Changing a nanobody against an Agrococcus plasmid stabilization protein

Target, the Agrococcus plasmid stabilization protein (possibly one domain of it): MTLSDWSEHPAARAELLAAADRLPIDVASMLIDAAERAVEDVLAHPDAWPALSTAETNATIRRRTIRPFRMGVVYVVADQRVRVLAYAHERREPGYWASRIEDST

Starting nanobody: QVQLVETGGGLVQPGGSLKLSCAASGSNVIIYFEGWYRQAPGKQRELVATMSKGGLTSSEDSVKGRFTISRDNAKNTVYLQMNSLKPEDTAVYYCNAVTLDGGATEYWGQGTQVTVSS

Predicted structure:
């Protein structure tokens, strides 16, 4: 299944910009390009990426790595649309983005 | 420093079309996360459509299928094609861009009024 419709939670956009802001401009550009490639991968193969363990939610939440950075695109698929919930650093508390599932419906 | 200028707003009848333009000018900086927002009287500013550096687009559900964001890199301009306009689309439309120039800097235009009324 390949999708082309997607959205990005405002808090996820803020996370990516904050991560880029901490980097030299050339590395920040590379991070943004890598994040876009990861979103493209998600759109091309929405079900291919590892599911995350989350308590008390019916939605299947998945994560695609942003190589070579220590970050990932956290997303859910609803109504044939990819909804990016977070650009999460691997060391962030798992599930911190959970409230964003209902904010971006 | 980057300056964003919106044009193309105006008065249009329901069912009509408008094409908004947002021209970016300034120093030699890289622009990321260009988007369109709107603010109706008495309401909070809301996202309408976005386009990434690599050309990935998204749009709010209420405008999906009616509004299309696009970009002309040669003119450093982003567009919002608005079709099948409804009275509820009446708002001031703002373009937004982010640049990286020693930090992530967000820029907004002054806005252009769109009025959909018979």
């Amino acid at each position: 299944m390949t999708l082309s419709d997607w959205s990005e939670h405002p808090a996820a956009r803020a996370e990516l910009l904050a991560a880029a802001d901490r980097l030299p401009i050339d590395v920040a550009s590379m991070l943004i390009d890598a994040a876009e490639r990861a979103v493209e991968d998600v759109l091309a193969h929405p079900d291919a990426w590892p599911a995350l363990s989350t308590a008390e939610t019916n939605a299947t939440i998945r994560r695609r790595t942003i190589r070579p950075f220590r970050m990932g695109v956290v997303y859910v698929v609803a109504d044939q649309r990819v909804r990016v919930l977070a650009y999460a650093h691997e060391r962030r508390e798992p599930g911190y983005w959970a409230s964003r599932i209902e904010d971006s419906t | 420093q980057v300056q964003l200028v919106e044009t193309g707003g105006g008065l249009v009848q329901p069912g009509g079309s408008l094409k908004l333009s947002c021209a970016a000018s300034g120093s030699n900086v890289i622009i990321y996360f260009e988007g369109w927002y709107r603010q109706a009287p008495g309401k909070q500013r809301e996202l309408v459509a976005t386009m990434s550096k690599g050309g990935l687009t998204s749009s709010e559900d209420s405008v999906k299928g009616r509004f299309t964001i696009s970009r002309d890199n040669a003119k450093n301009t982003v567009y919002l094609q608005m079709n099948s306009l409804k009275p509820e689309d009446t708002a001031v439309y703002y373009c937004n861009a982010v640049t990286l120039d020693g930090g992530a800097t967000e820029y907004w235009g002054q806005g252009t009024q769109v009025t959909v009324s018979s």

The site spans target helices, where hydrophobic L16, L17 and I32 lie among charged residues such as R13, D33 and E36, and strands bearing W6, E8 and R81. Numbering runs sequentially along each chain, with no antibody scheme. All complexes here are models, and the binding outcomes drawn from them are predictions, not measurements.

What does S52→Y in the binder's CDR2 do?

Result: It is predicted to boost binding, and this mutant becomes the current lead. Serine hydrogen-bonds to target E36. Tyrosine gives up that bond but still touches E36, rests against target W6 and hydrogen-bonds to target E8 and Y87. Its longer reach may account for the gain.

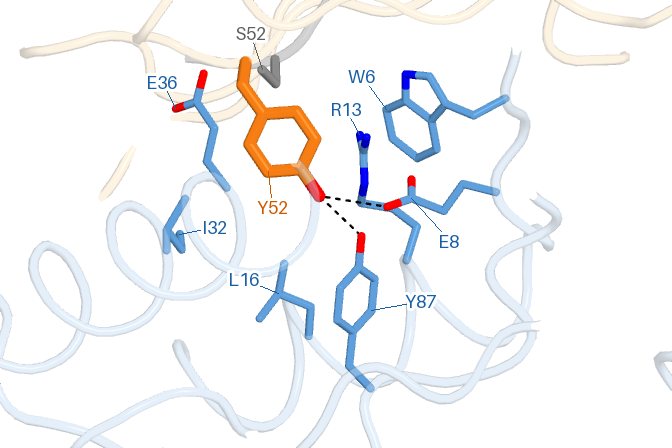
S52→Y near target W6, E8, E36 and Y87, with the old side chain gray, the new one orange and target residues blue. The close-ups each come from a single predicted structure, whose polar contacts are dashed; some don't hold up in repeat predictions, and the text doesn't count them.

How does L56→S in CDR2 fare?

Result: Predicted affinity decreases, so leucine stays. It lies against target W6, E36, V39 and E40. Serine hydrogen-bonds to both glutamates but leaves W6 and V39, suggesting that polar bonds are a poor exchange for hydrophobic contact here.

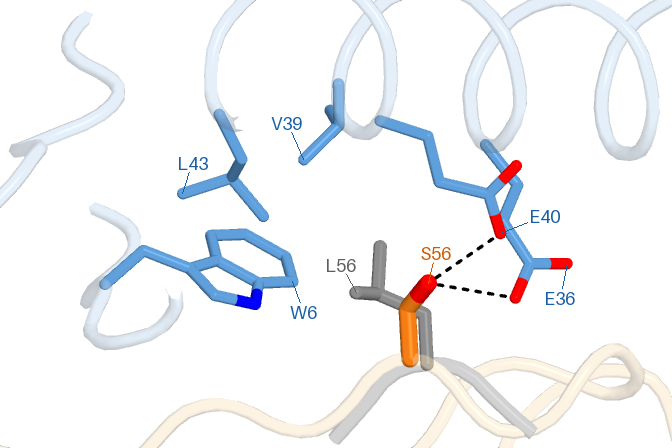
L56→S with target W6, E36, V39 and E40.

What happens with G54→R in CDR2?

Result: Predicted affinity is essentially unchanged, and the lead keeps glycine. Arginine preserves the backbone hydrogen bond to target E36 and adds a salt bridge to target E40. It also approaches the target's positive R37, so attraction and repulsion may cancel.

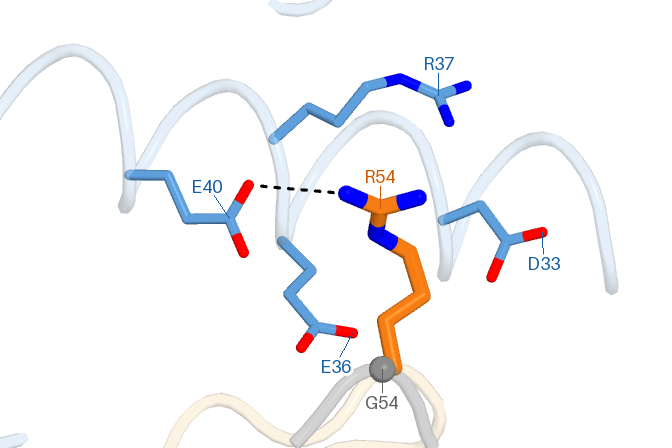
G54→R with target D33, E36, R37 and E40.

What is the effect of Y32→R in CDR1?

Result: The change is predicted to diminish binding and is dropped. Both side chains contact target S29 and I32. Arginine adds a salt bridge to target D33, but binder K53 loses its own, so the new pairing seems merely to displace an existing one. Binder Y52 also loses its bond to target E8.

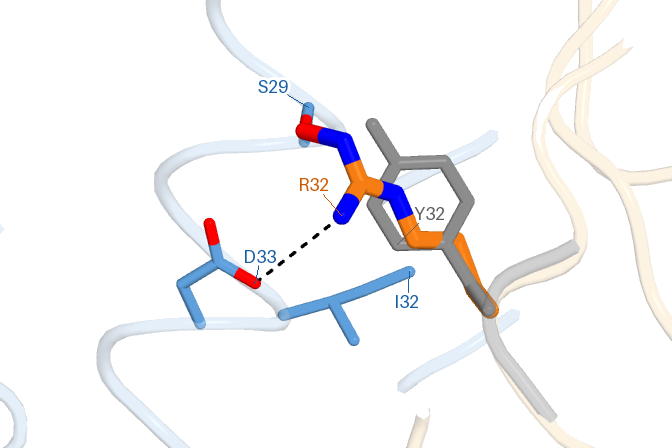
Y32→R beside target S29, I32 and D33.

How does the lead respond to F33→Q in CDR1?

Result: Predicted affinity increases, and Q33 joins Y52 in the current lead. Phenylalanine contacts target R13, L17 and I32, whereas glutamine only grazes E8 and R13. The binder settles differently, and its Y32 leaves target S29 to hydrogen-bond with E8, lying against R13, L16, L17 and I32. The gain may come from tyrosine taking over the surface that phenylalanine vacates.

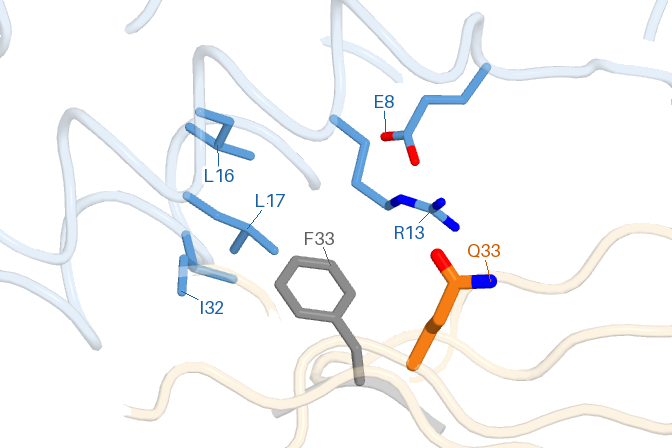
F33→Q among target E8, R13, L16, L17 and I32.

What does L56→V in CDR2 do?

Result: Predicted affinity decreases sharply, and leucine is retained. In this lead it reaches target V39 and L43 as well as W6, E36 and E40. The shorter valine misses V39 and L43, which suggests that the position needs length as well as hydrophobicity.

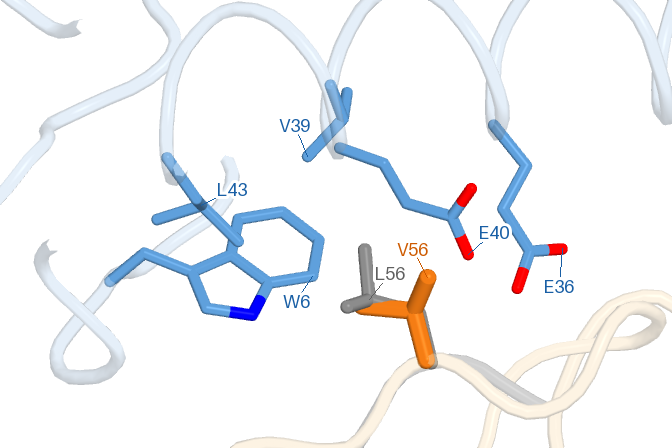
L56→V with target W6, V39 and L43.

How does Y52→T in CDR2 compare with the current lead?

Result: It is predicted to diminish binding and is set aside. Tyrosine now rests on target W6 and E8. Threonine keeps W6 and hydrogen-bonds to target E36 but loses E8. These contacts alone do not establish why the exchange is unfavorable.

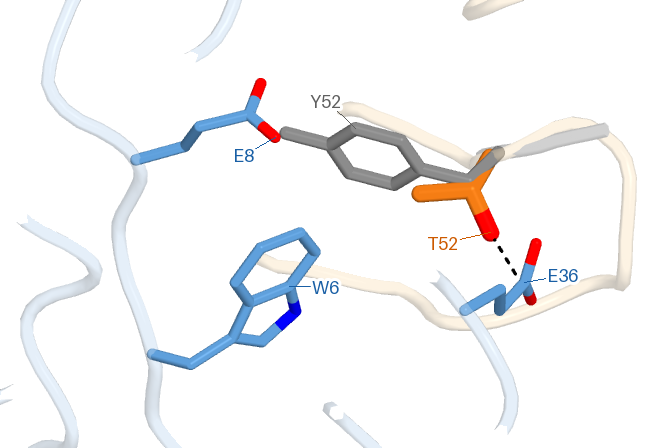
Y52→T near target W6, E8 and E36.

What follows from K53→N in CDR2?

Result: Predicted affinity decreases steeply, so lysine stays. It forms a salt bridge with target D33, hydrogen-bonds to S29 and lies along I32, while asparagine only brushes target E36. The binder moves, its I30 leaving target I25 and S29 and its Y32 losing the bond to target E8. Lysine appears to help hold CDR1 in place.

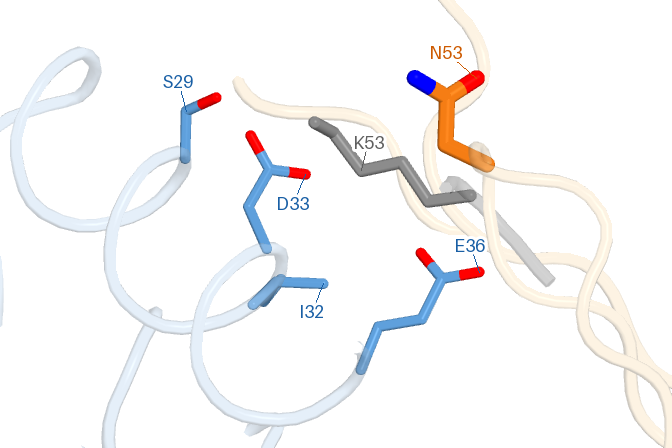
K53→N with target S29, I32, D33 and E36.

What about E106→W in CDR3?

Result: This change is predicted to diminish binding and is not kept. Glutamate makes a salt bridge with target R13, whereas tryptophan simply rests against it. Aromatic rings can pair well with arginine, but the opposite charge seems more useful here.

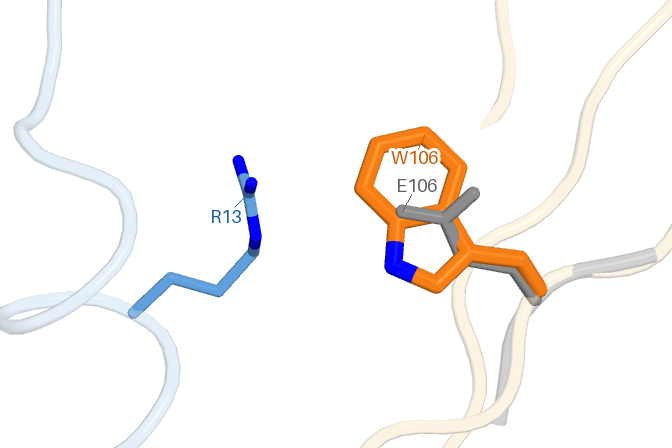
E106→W beside target R13.

How does Y32→V in CDR1 fare?

Result: Predicted affinity decreases, leaving the lead as it is. Tyrosine spans target E8, R13, L16, L17 and I32, but valine reaches only I32. The binder repositions, and its L56 loses target L43. A small branched group probably cannot replace both the broad ring and its hydrogen-bonding hydroxyl.

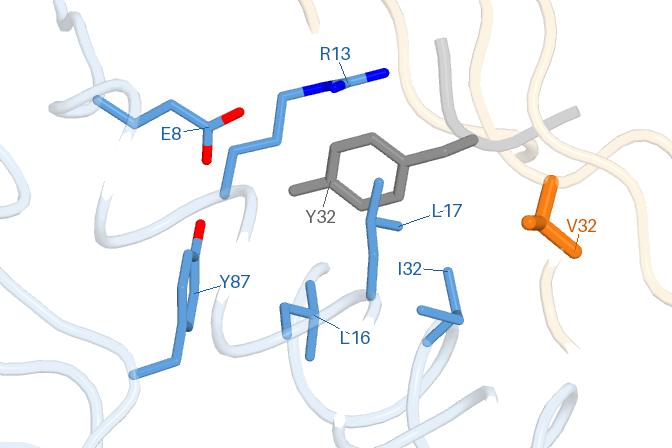
Y32→V among target E8, R13, L16, L17 and I32.

What is the effect of G55→A in CDR2?

Result: Alanine is predicted to diminish binding, so glycine remains. Both make a backbone hydrogen bond to target E36, and the contacts do not explain the difference.

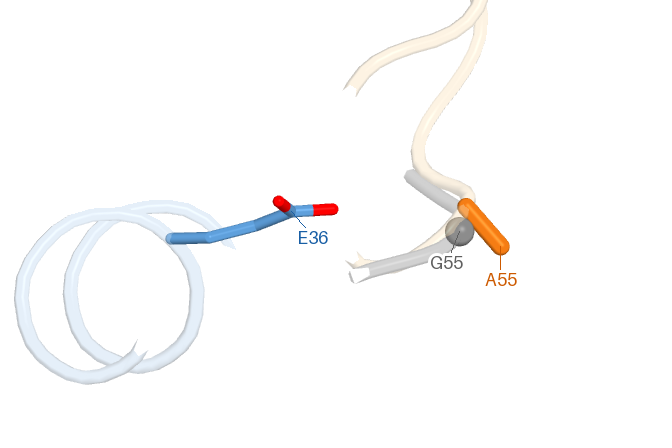
G55→A beside target E36.

What happens with K53→A in CDR2?

Result: The change is predicted to diminish binding greatly and is discarded. Lysine's contacts with target S29, I32 and D33 vanish, leaving only a faint touch on E36. As with asparagine, the binder shifts and its I30 and Y32 lose interactions, probably because a methyl group supplies neither reach nor charge.

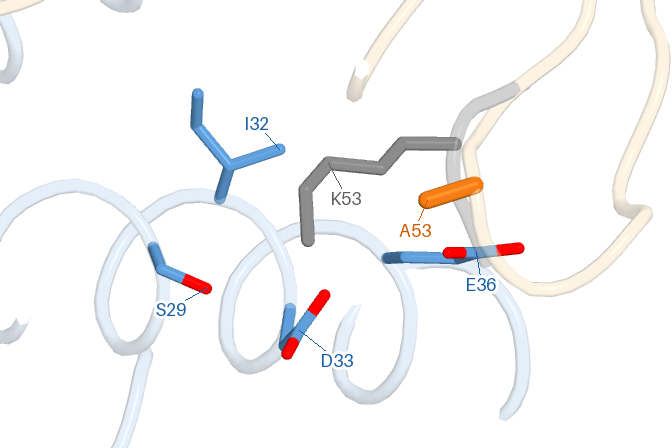
K53→A with target S29, I32, D33 and E36.

How does the lead respond to K53→G?

Result: Predicted affinity decreases by a wide margin, and the lead stands. Glycine loses the same contacts with target S29, I32 and D33. In the shifted complex, binder Y37 and Y52 gain hydrogen bonds to target R13 and Y87 respectively, apparently too little to compensate.

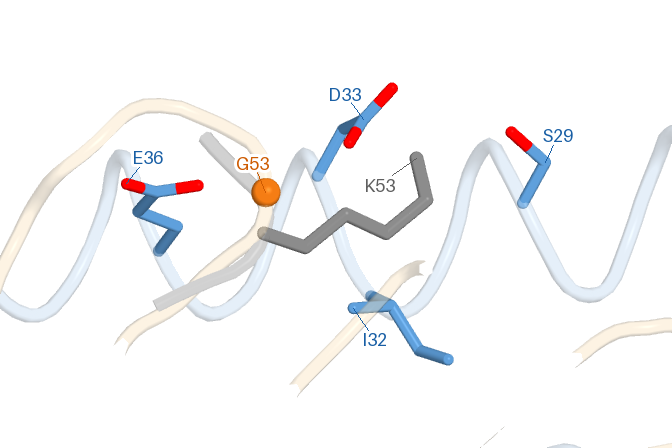
K53→G with target S29, I32, D33 and E36.

What does K53→S do?

Result: Serine is predicted to diminish binding severely, so lysine is kept. Despite its hydroxyl, serine scarcely meets target D33 and E36, and the binder again moves. Polarity alone seems no substitute for a long, positive side chain.

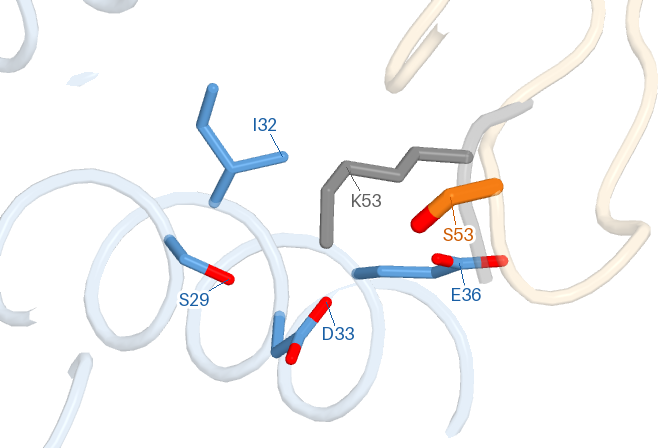
K53→S with target S29, I32, D33 and E36.

What follows from G55→S in CDR2?

Result: Predicted affinity decreases, and the change is dropped. The backbone bond to target E36 persists, so the contacts again offer no explanation. Since alanine also loses ground, the loop may need a backbone shape that glycine adopts most easily.

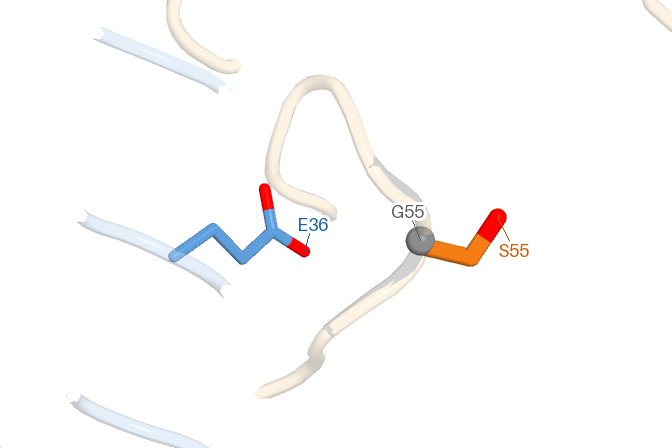
G55→S beside target E36.

How does Y52→N in CDR2 fare?

Result: It is predicted to boost binding, and N52 replaces Y52 in the current lead. Asparagine keeps the contact with target W6 and gives up E8. Binder K53 gains a backbone hydrogen bond to target E36, while binder L56 loses contact with target E40. Threonine also keeps W6 yet does worse than tyrosine, so the benefit may lie in how the loop sits around E36 rather than in smaller size alone.

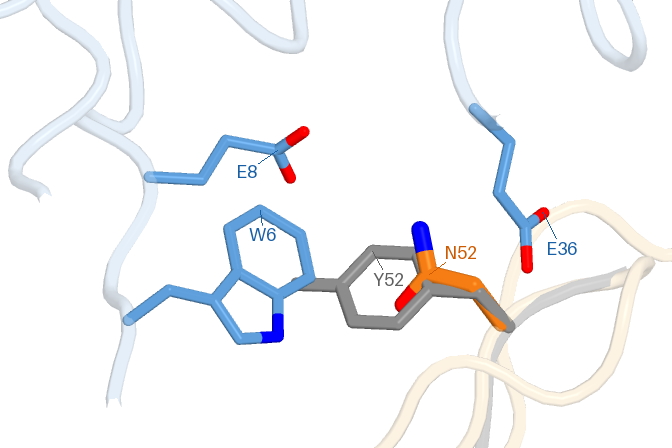
Y52→N near target W6, E8 and E36.

What does G54→R in CDR2 do in this lead?

Result: Predicted affinity decreases, and glycine stays. Arginine again pairs with target E40 and comes close to target R37. This time binder G55 and L56 lose their backbone bonds to target E36, and binder N52 trades target W6 for E36. That disturbance may explain why a previously neutral change now carries a cost.

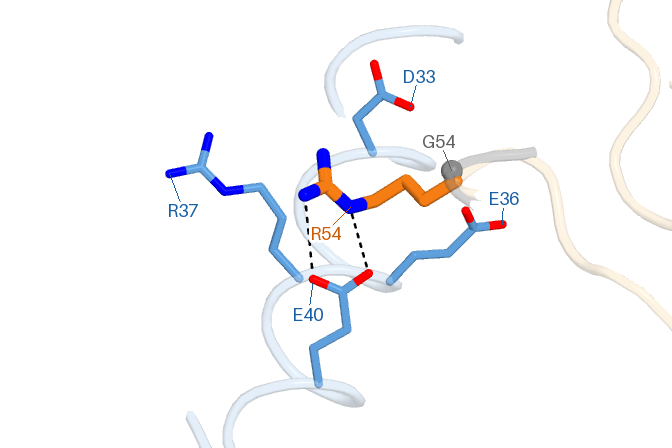
G54→R with target D33, E36, R37 and E40.

The best design overall carries F33→Q and S52→N. Its interface is modelled with confidence, and its predicted affinity is far above that of the starting nanobody.

Final sequence: QVQLVETGGGLVQPGGSLKLSCAASGSNVIIYQEGWYRQAPGKQRELVATMNKGGLTSSEDSVKGRFTISRDNAKNTVYLQMNSLKPEDTAVYYCNAVTLDGGATEYWGQGTQVTVSS

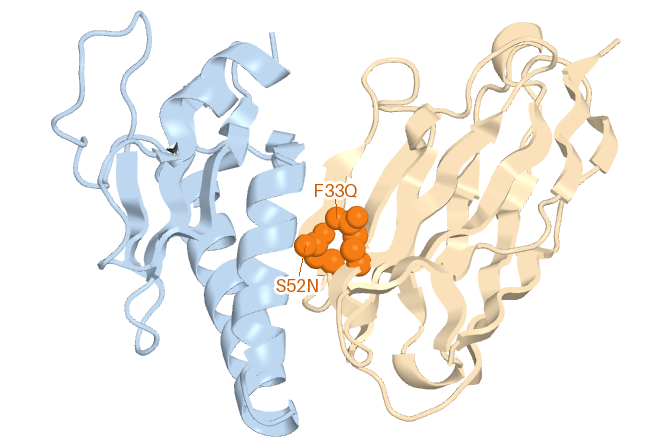
The final complex, with the target pale blue, the binder pale orange and the side chains that differ from the start as orange spheres.

The predictions favor a binder anchored by a long, positive K53 that reaches target D33, a hydrophobic L56 long enough to meet target V39 and L43, and an aromatic Y32 that covers target L16, L17 and I32 while hydrogen-bonding to E8. Glutamine is preferred to phenylalanine at binder position 33, perhaps because it makes room for Y32. In support, the models favor asparagine at binder position 52 against target W6, glycines at 54 and 55 with backbone bonds to target E36, and an acidic binder E106 opposite target R13.

They disfavor shorter, neutral residues at binder position 53, serine or valine at 56, arginine or valine at 32, threonine at 52, tryptophan at 106 and even small side chains at 55. An added salt bridge brings no predicted gain here when it displaces another or puts like charges together.